# Antibody substitutions against a bacterial nucleotidyltransferase domain-containing protein

Target: MEWAALVRRLVPLGVERIYLFGSHARGTATRRSDVDLLVLWETPLPPLERIGQVLLALRELPWVVEPVVLTPAEFEARRHLPFLRSVIEEAKLLYERGKTAA

Starting antibody Fv, with heavy (HC) and light (LC) chains each numbered sequentially: VH: QVQLVQSGAEVKKPGASVKVSCKASGYSFTSYLISWVRQAPGQGLEWMGVIFVDVFRHYAQKLQGRVTMTTDTSTSTAYMELRSLRSDDTAVYYCARRAYFGSYVWGQGTTVTVSS VL: DIQMTQSPSSLSASVGDRVTITCRASEDIGNLLSWYQQKPGKAPKLLIYAASTLQTGVPSRFSGSGSGTDFTLTISSLQPEDFATYYCQQKWDGYTFGQGTKLEIK

Co-folded model of the target and the binder:
């Protein structure tokens, strides 16, 4: 899968998990489709600054990425809300730190 | 040490544009986000937007369509341009840069006066 | 944009008083709330970030508390140099400010 390059660019930031969602996760993406990512990252940075760091790490890749970047605690606090419930339902796990098997 | 030095005061007529510069020195201009904030006389702080190099821009909804934020990495300078000026755009305009752990380094401010 | 509402808009207090300023967000912002002090003619100065973490060099009489939507800034013993306007700022979605609280020393 071509997502290995994306994962390789984000791992050095120290991210906990990377999920793919949206049209690419559903298998309905076209060449023009944005790549929707949910990134879980334990960081003191505010959300706009997290988004900036993720986009900087990925800017040499050929995709237009739309990242949602939350800390693990923020994710747990909000996963019951409509947006994240829909994301979780379709999400594909691309990476999890320290995973022995997925 | 990070310093942000802004361009000088401007007097403009309604309908004109203004472009304020913010030159970073000390350390890396590509450390990350520059925020723009303004303050009308006797009023509170109003966040205008942010720019992160050539990667992304995010403007306050009130200013969509009238504001453009850019950078020139070769000169370590950020710019904020506000078009179609009105008298209520009279304010001190600040750039602020994330220094470390949620804190910001602020420019000295640029006074823009819009009067006929 | 997330709306930040400060209370009170202004207050007068004496040196030595304990002062409390509150800030309420229109939606849950976790702990992503900063407090700033601004004196006339100067850029704002960061006092507290992450709701309760005191910025280096800020006197210990300043403290912050809260999470979610309700936050407070407390000055435990007001000093003459604390005459200023105080702002909260959320950093969850954009970086919007409260309308400010003007603190006047009697």
């Amino acid at each position: 899968m071509e997502w290995a390059a994306l994962v390789r660019r984000l791992v050095p930031l120290g991210v906990e998990r990377i999920y793919l969602f949206g049209s690419h996760a559903r298998g309905t993406a076209t060449r023009r489709s944005d790549v929707d990512l949910l990134v879980l990252w334990e960081t003191p940075l505010p959300p706009l600054e997290r988004i900036g760091q993720v986009l900087l790490a990925l800017r040499e890749l050929p995709w237009v990425v739309e990242p949602v970047v939350l800390t693990p605690a923020e994710f747990e606090a909000r996963r019951h809300l409509p947006f994240l419930r829909s994301v979780i339902e379709e999400a594909k796990l691309l990476y999890e730190r320290g995973k022995t098997a997925a | 040490q990070v310093q942000l030095v802004q361009s000088g005061a401007e007097v403009k007529k309604p309908g004109a544009s203004v472009k304020v510069s913010c030159k970073a020195s000390g350390y890396s201009f590509t450390s990350y986000l520059i925020s723009w904030v303004r303050q009308a006389p006797g009023q509170g702080l109003e966040w205008m937007g942010v720019i992160f190099v050539d990667v992304f821009r995010h403007y306050a909804q009130k200013l969509q369509g009238r504001v453009t934020m850019t950078t020139d990495t070769s000169t370590s300078t950020a710019y904020m341009e506000l078009r179609s000026l009105r008298s209520d755009d009279t304010a001190v305009y600040y750039c602020a840069r994330r220094a470390y752990f949620g804190s910001y380094v602020w420019g000295q401010g640029t006074t823009v006066t819009v009067s006929s | 944009d997330i709306q930040m509402t400060q209370s009170p808009s202004s207050l007068s207090a004496s040196v030595g008083d304990r002062v409390t300023i509150t800030c309420r967000a229109s939606e849950d912002i976790g702990n992503l709330l900063s407090w700033y002090q601004q004196k006339p003619g100067k850029a704002p100065k960061l006092l507290i970030y992450a709701a309760s973490t005191l910025q280096t060099g800020v006197p210990s009489r300043f403290s912050g508390s809260g999470s979610g939507t309700d936050f407070t800034l407390t000055i435990s013993s007001l000093q003459p140099e604390d005459f200023a306007t105080y702002y909260c700022q959320q950093k969850w979605d954009g970086y919007t400010f409260g309308q400010g609280t003007k603190l006047e020393i009697k």

All structures and outcomes here are model predictions, not laboratory measurements.

## Trial 1

Problem: How does HC H58F, in CDR-H2, compare with the starting design?

Solution: Predicted binding is essentially unchanged. Both rings rest against target Leu48, so either seems adequate there. The starting design remains the current lead.

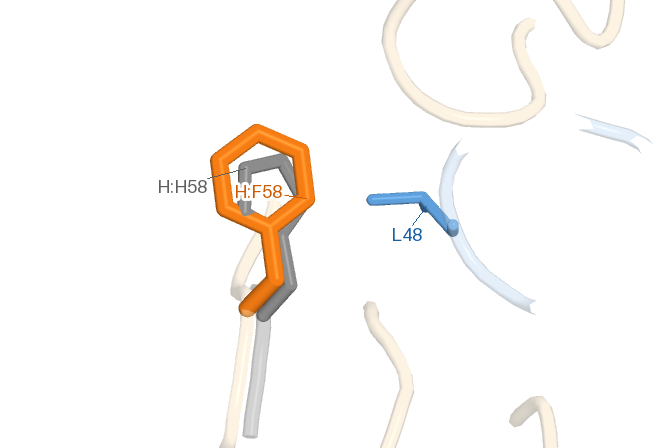
HC H58F beside target Leu48, with the old side chain gray, the new orange and the target blue. Only one of the repeated predictions is pictured each time, with dashes for its possible hydrogen bonds; the text goes by what most predictions agree on, which may be fewer bonds.

## Trial 2

Problem: What does LC K91R do in CDR-L3?

Solution: It is expected to hurt and is dropped. Arginine keeps lysine's contact with target Pro46 and adds a salt bridge to target Glu49, but HC Val55 loses target Leu56. The bulkier charged group may fit poorly beside the proline.

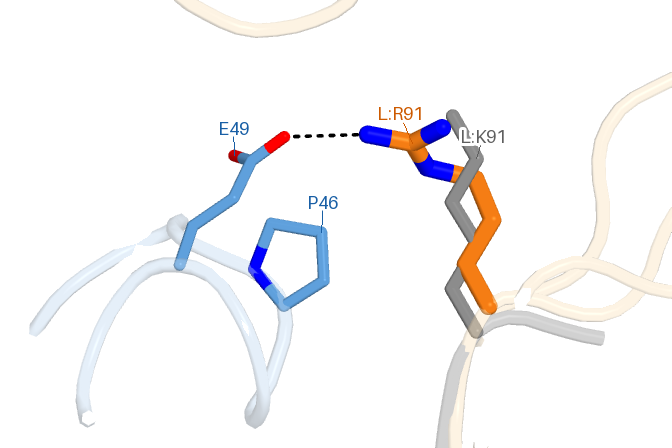
LC K91R with target Pro46 and Glu49.

## Trial 3

Problem: How does HC S31D (CDR-H1) fare together with LC D93G (CDR-L3)?

Solution: The pair is superior by the score and enters the current lead. HC Asp31 forms a backbone hydrogen bond to target Gln53, where serine had no stable contact. LC position 93 stays disengaged. Either substitution could be responsible.

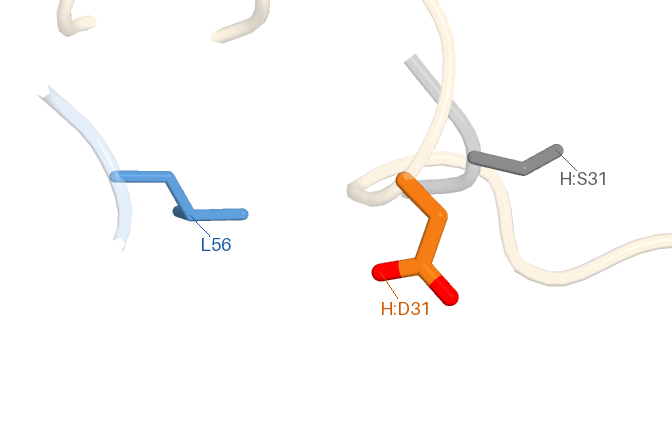
HC S31D near target Leu56.

## Trial 4

Problem: Does LC I29V, in CDR-L1, matter?

Solution: Predicted binding stays about level, and the current lead stands. Both side chains only graze target Arg78, so the lost methyl group probably contributes little.

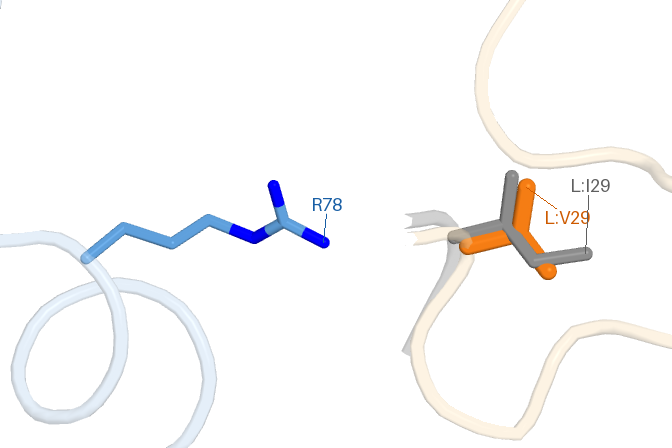
LC I29V with target Arg78.

## Trial 5

Problem: What follows from HC L33K/F101W, in CDR-H1 and CDR-H3?

Solution: Predicted binding is greatly reduced, and the pair is discarded. HC Leu33 lay against target Leu48 and Glu49. In a different pose, lysine forms a salt bridge with target Glu66 and a hydrogen bond to the backbone of target Pro67. HC Trp101 meets target Leu55, whereas phenylalanine had no lasting contact. Charge at a greasy site may be the cause, but the tryptophan could share the blame.

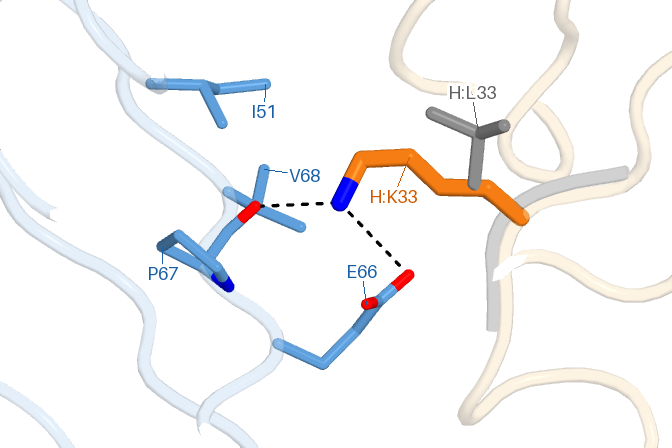
HC L33K, the old binder overlaid on the new pose, with target Ile51, Glu66, Pro67 and Val68.

## Trial 6

Problem: How does CDR-L3 respond to LC W92D/Y95M?

Solution: The variant is far inferior by the score and is set aside. LC Trp92 covered target Pro47, Leu70, Glu74 and Arg78, while LC Tyr95 touched target Pro46 and Leu48 and hydrogen-bonded to Glu49. The variant cannot be placed reliably, plausibly because two broad aromatic surfaces disappear together.

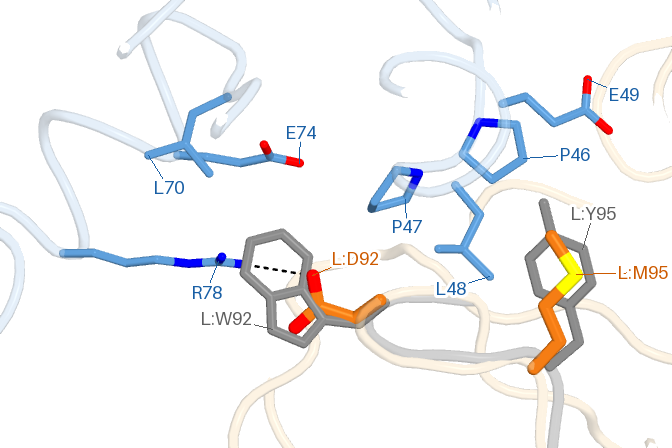
LC W92D/Y95M with target Pro46, Pro47, Leu48, Glu49, Leu70, Glu74 and Arg78.

## Trial 7

Problem: What happens with HC H58I and LC G30E (CDR-L1)?

Solution: Together they are expected to hurt badly, so neither is kept. HC His58 met target Leu48 and LC Gly30 skimmed target Arg78; now no trustworthy binding geometry emerges. Losing the ring or crowding the glycine site could explain this.

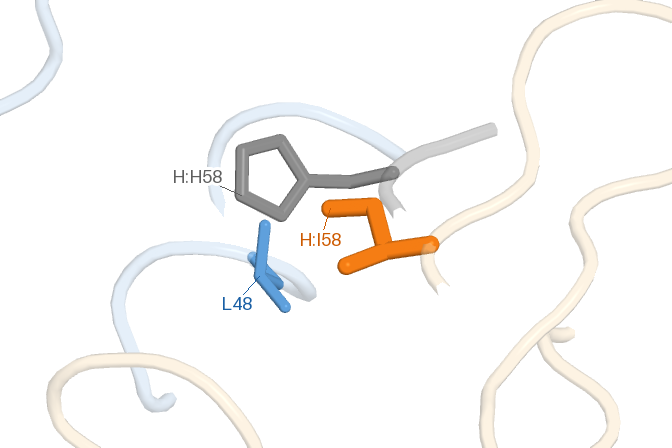
HC H58I with target Leu48.

## Trial 8

Problem: What is the effect of HC F101D with LC K91D?

Solution: Predicted binding is roughly unchanged, and neither is adopted. LC Asp91 touches target Pro46 as lysine did, and HC position 101 remains unengaged. HC Tyr100 gains target Leu45, while HC Arg98 loses packing against target Leu45 and Glu49. Positive charge at LC 91 appears dispensable.

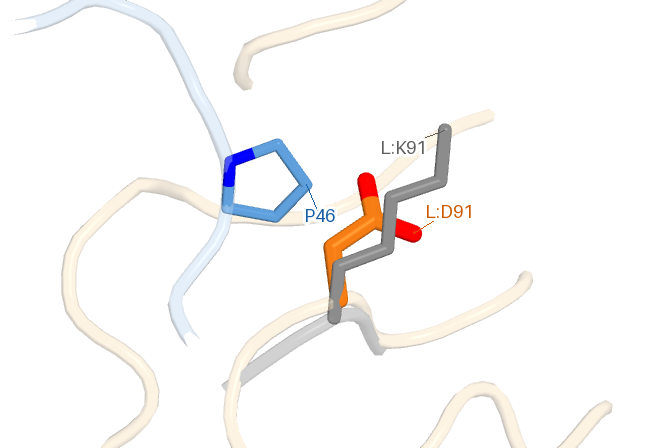
LC K91D with target Pro46.

## Trial 9

Problem: Does LC G30S alter the result?

Solution: The two designs are about equal by the score, so glycine stays. Serine brushes target Glu74 as well as Arg78, suggesting room for a small side chain but little reward.

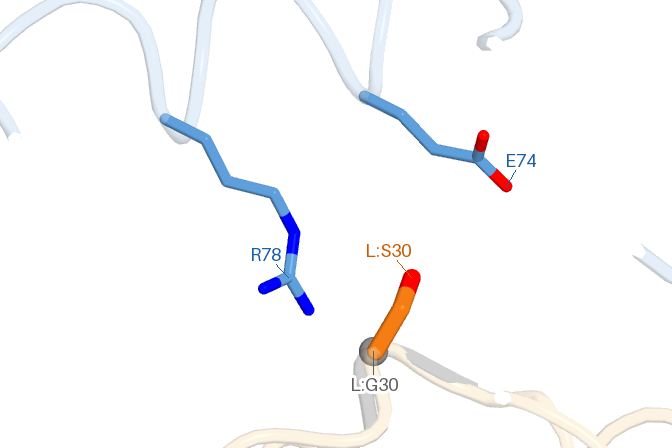
LC G30S with target Glu74 and Arg78.

## Trial 10

Problem: How does LC L32D, in CDR-L1, perform?

Solution: Predicted binding is reduced, and leucine is retained. Leucine sat against target Pro47; aspartate gives up that nonpolar contact and brings negative charge near target Glu74, probably causing repulsion.

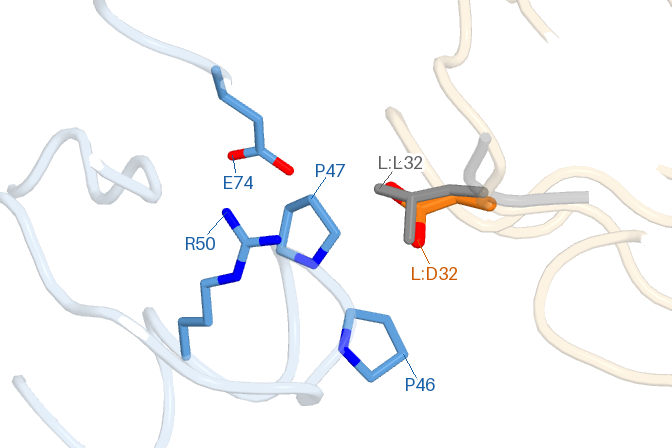
LC L32D with target Pro46, Pro47, Arg50 and Glu74.

## Trial 11

Problem: What comes of LC K91L?

Solution: This substitution is expected to help and joins the current lead. Leucine keeps the contact with target Pro46, although HC Arg98 loses target Leu45 and LC Tyr95 loses its hydrogen bond to target Glu49. A nonpolar side chain likely suits the proline ring better than lysine, arginine or aspartate.

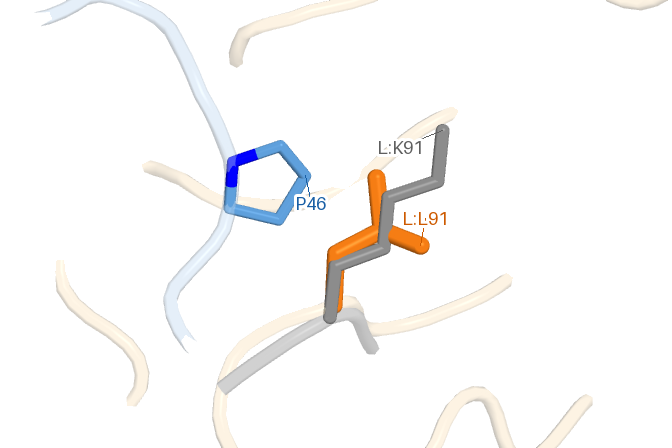
LC K91L with target Pro46.

## Trial 12

Problem: How does HC V53S/H58F, in CDR-H2, compare?

Solution: Predicted binding is improved, and both are carried forward. HC position 53 still only grazes target Arg59, and HC position 58 still meets target Leu48, so contacts do not explain the gain. H58F alone was neutral on an earlier background, which points tentatively to the serine or the combination.

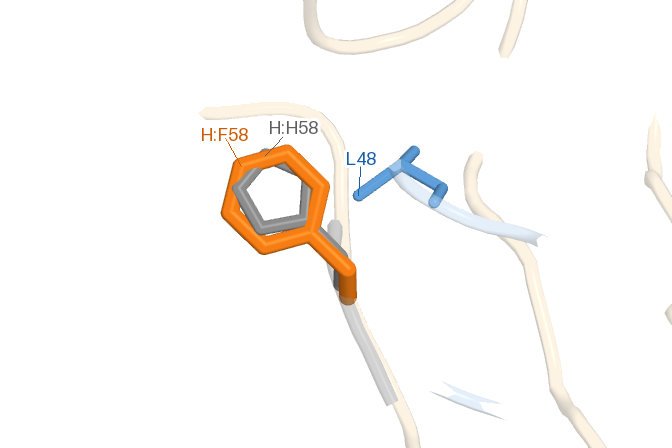
HC H58F with target Leu48.

## Trial 13

Problem: What does LC I29V/G94A, in CDR-L1 and CDR-L3, bring?

Solution: It is expected to make little difference and is not kept. LC Val29 skims target Arg78 as isoleucine did, while LC Ala94 loses glycine's faint contact with target Leu48. HC Trp47, HC Phe56 and LC Trp92 pick up target Leu48, Gly52 and Leu70, respectively, without evident benefit.

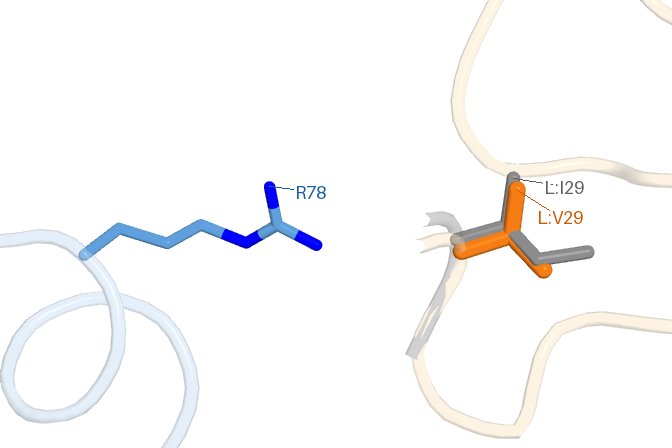
LC I29V with target Arg78.

## Trial 14

Problem: How does HC F101D fare alone?

Solution: Predicted binding hardly moves, and the current lead holds. HC Phe101 now lies against target Pro44 and Leu45, contacts that aspartate forfeits. Salt bridges from HC Asp54 to target Arg59 and HC Arg98 to target Glu49 also vanish. New contacts, HC Arg98 with target Pro46 and LC Trp92 with target Leu70, may compensate.

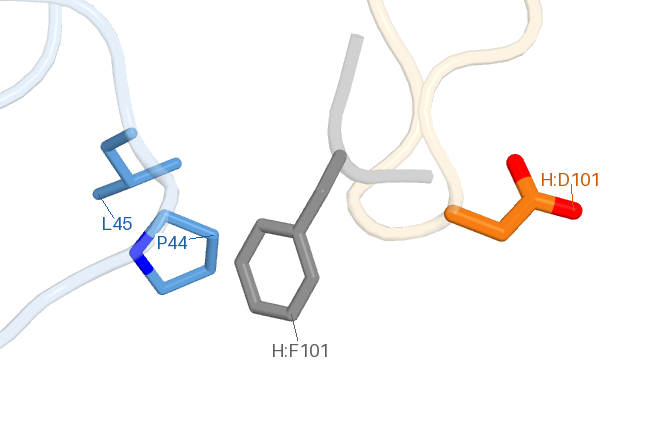
HC F101D with target Pro44 and Leu45.

## Trial 15

Problem: What does HC Y32H do in CDR-H1?

Solution: The variant is comparable by the score, so tyrosine remains. Neither ring engages the target consistently, which may explain the tolerance. LC Trp92 gains target Leu70, and HC Asp54 loses its bridge to target Arg59.

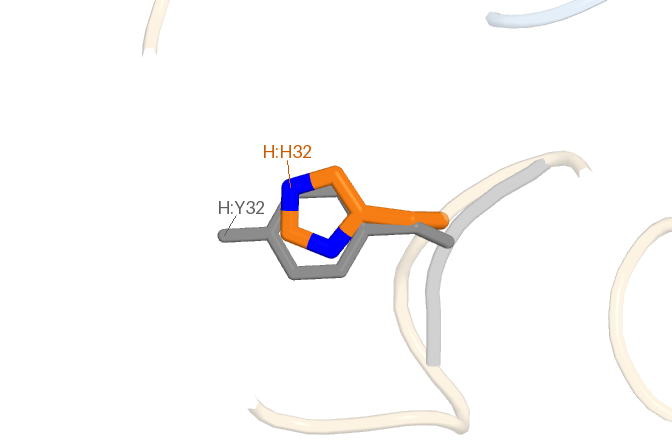
HC Y32H, with no target residue near enough to draw.

## Trial 16

Problem: What results from HC F52L/Y100E, in CDR-H2 and CDR-H3?

Solution: Predicted binding is about unchanged, and the pair is not adopted. HC Phe52 covers target Gly52, Gln53 and Leu56 on a helix; leucine reaches only Gly52. HC position 100 has no persistent contact either way. HC Trp47 gains target Leu48 and LC Trp92 gains target Leu70. A medium-sized hydrophobic residue seems sufficient at HC 52.

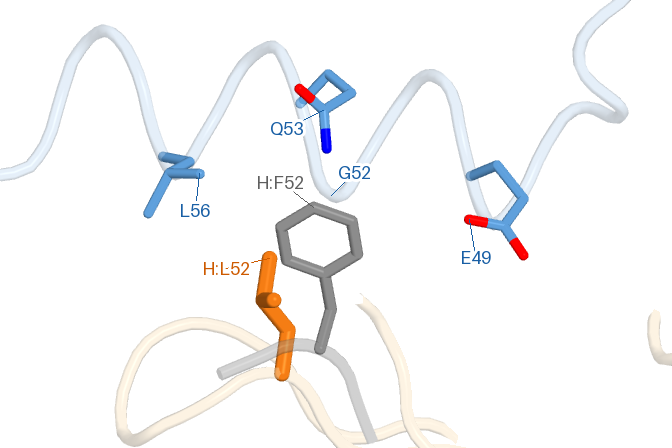
HC F52L with target Glu49, Gly52, Gln53 and Leu56.

## Trial 17

Problem: How does HC F52W compare?

Solution: It is far inferior by the score and is rejected. Tryptophan keeps target Gly52 and Gln53 but trades Leu56 for Glu49. HC Asp54 and Val55 both lose target Arg59, though HC Tyr100 gains target Leu45 and LC Tyr95 hydrogen-bonds to target Glu49. The larger ring probably sits poorly against the helix.

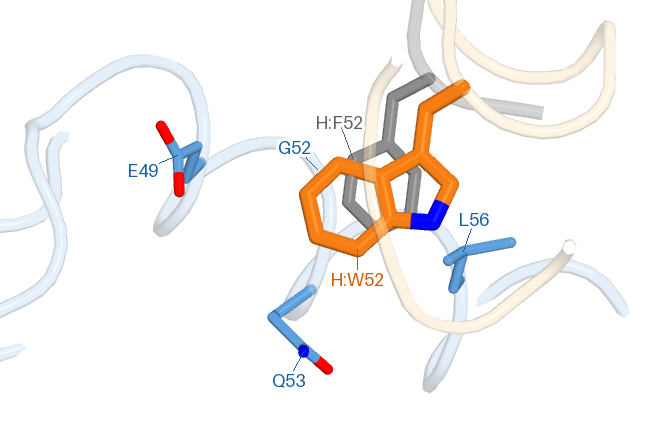
HC F52W with target Glu49, Gly52, Gln53 and Leu56.

## Trial 18

Problem: What is the outcome of HC F52A/F101N?

Solution: Predicted binding is sharply reduced, so the current lead stays. HC Ala52 retains only target Leu56, while HC Asn101 loses target Leu45 and just brushes Pro44. The pose moves: HC Leu33 slides from target Leu48 to Gly52, HC Phe56 loses target Ile51, and target Arg59 switches from HC Asp54 to HC Thr30 and Asp31. Since HC 101 tolerated aspartate, an undersized alanine is the likelier cause, though it was not tested alone.

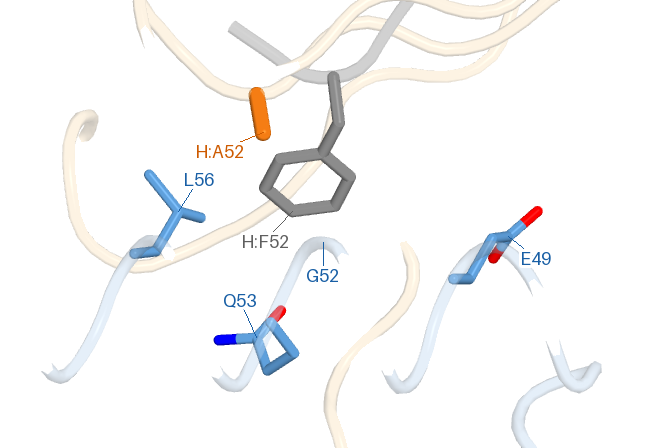
HC F52A with target Glu49, Gly52, Gln53 and Leu56.

## What this target wants

The best design, from trial 12, carries HC S31D/V53S/H58F and LC K91L/D93G. It is far superior to the start by the score, with a confidently modelled interface.

Final sequence: VH: QVQLVQSGAEVKKPGASVKVSCKASGYSFTDYLISWVRQAPGQGLEWMGVIFSDVFRFYAQKLQGRVTMTTDTSTSTAYMELRSLRSDDTAVYYCARRAYFGSYVWGQGTTVTVSS VL: DIQMTQSPSSLSASVGDRVTITCRASEDIGNLLSWYQQKPGKAPKLLIYAASTLQTGVPSRFSGSGSGTDFTLTISSLQPEDFATYYCQQLWGGYTFGQGTKLEIK

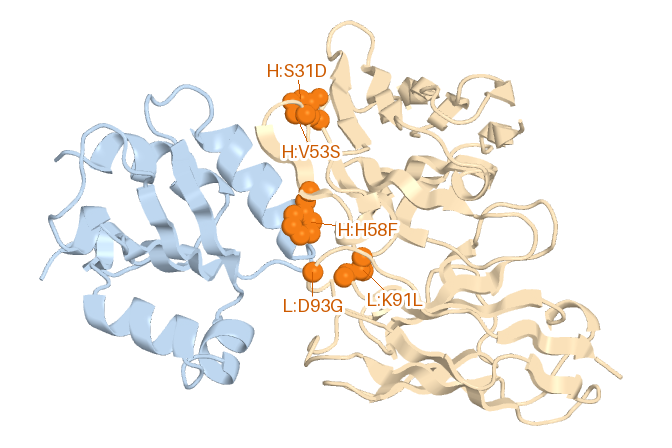
The final complex, with the target pale blue, the binder pale orange and substituted side chains as orange spheres.

The predictions favor nonpolar coverage of the target from Pro46 to Leu56. HC Leu33, Phe56 and Phe58 and LC Tyr95 surround target Leu48, while HC Val55 and Phe56 meet target Leu55. Over target Gly52, HC 52 suits phenylalanine or, apparently, leucine. Leucines at LC 91 and 32 suit target Pro46 and Pro47, and the broad ring of LC Trp92 spans target Pro47, Glu74 and Arg78.

Complementary charges accompany this packing: HC Asp54, HC Arg98 and LC Asp28 pair with target Arg59, Glu49 and Arg78, respectively, although the heavy-chain bridges can lapse at little predicted cost. HC 32, 100 and 101 and LC 29 appear tolerant.

The predictions disfavor tryptophan at HC 52, arginine at LC 91 and aspartate at LC 32. Paired substitutions also warn, less specifically, against alanine at HC 52, lysine at HC 33, combining HC H58I with LC G30E, and removing both CDR-L3 aromatics.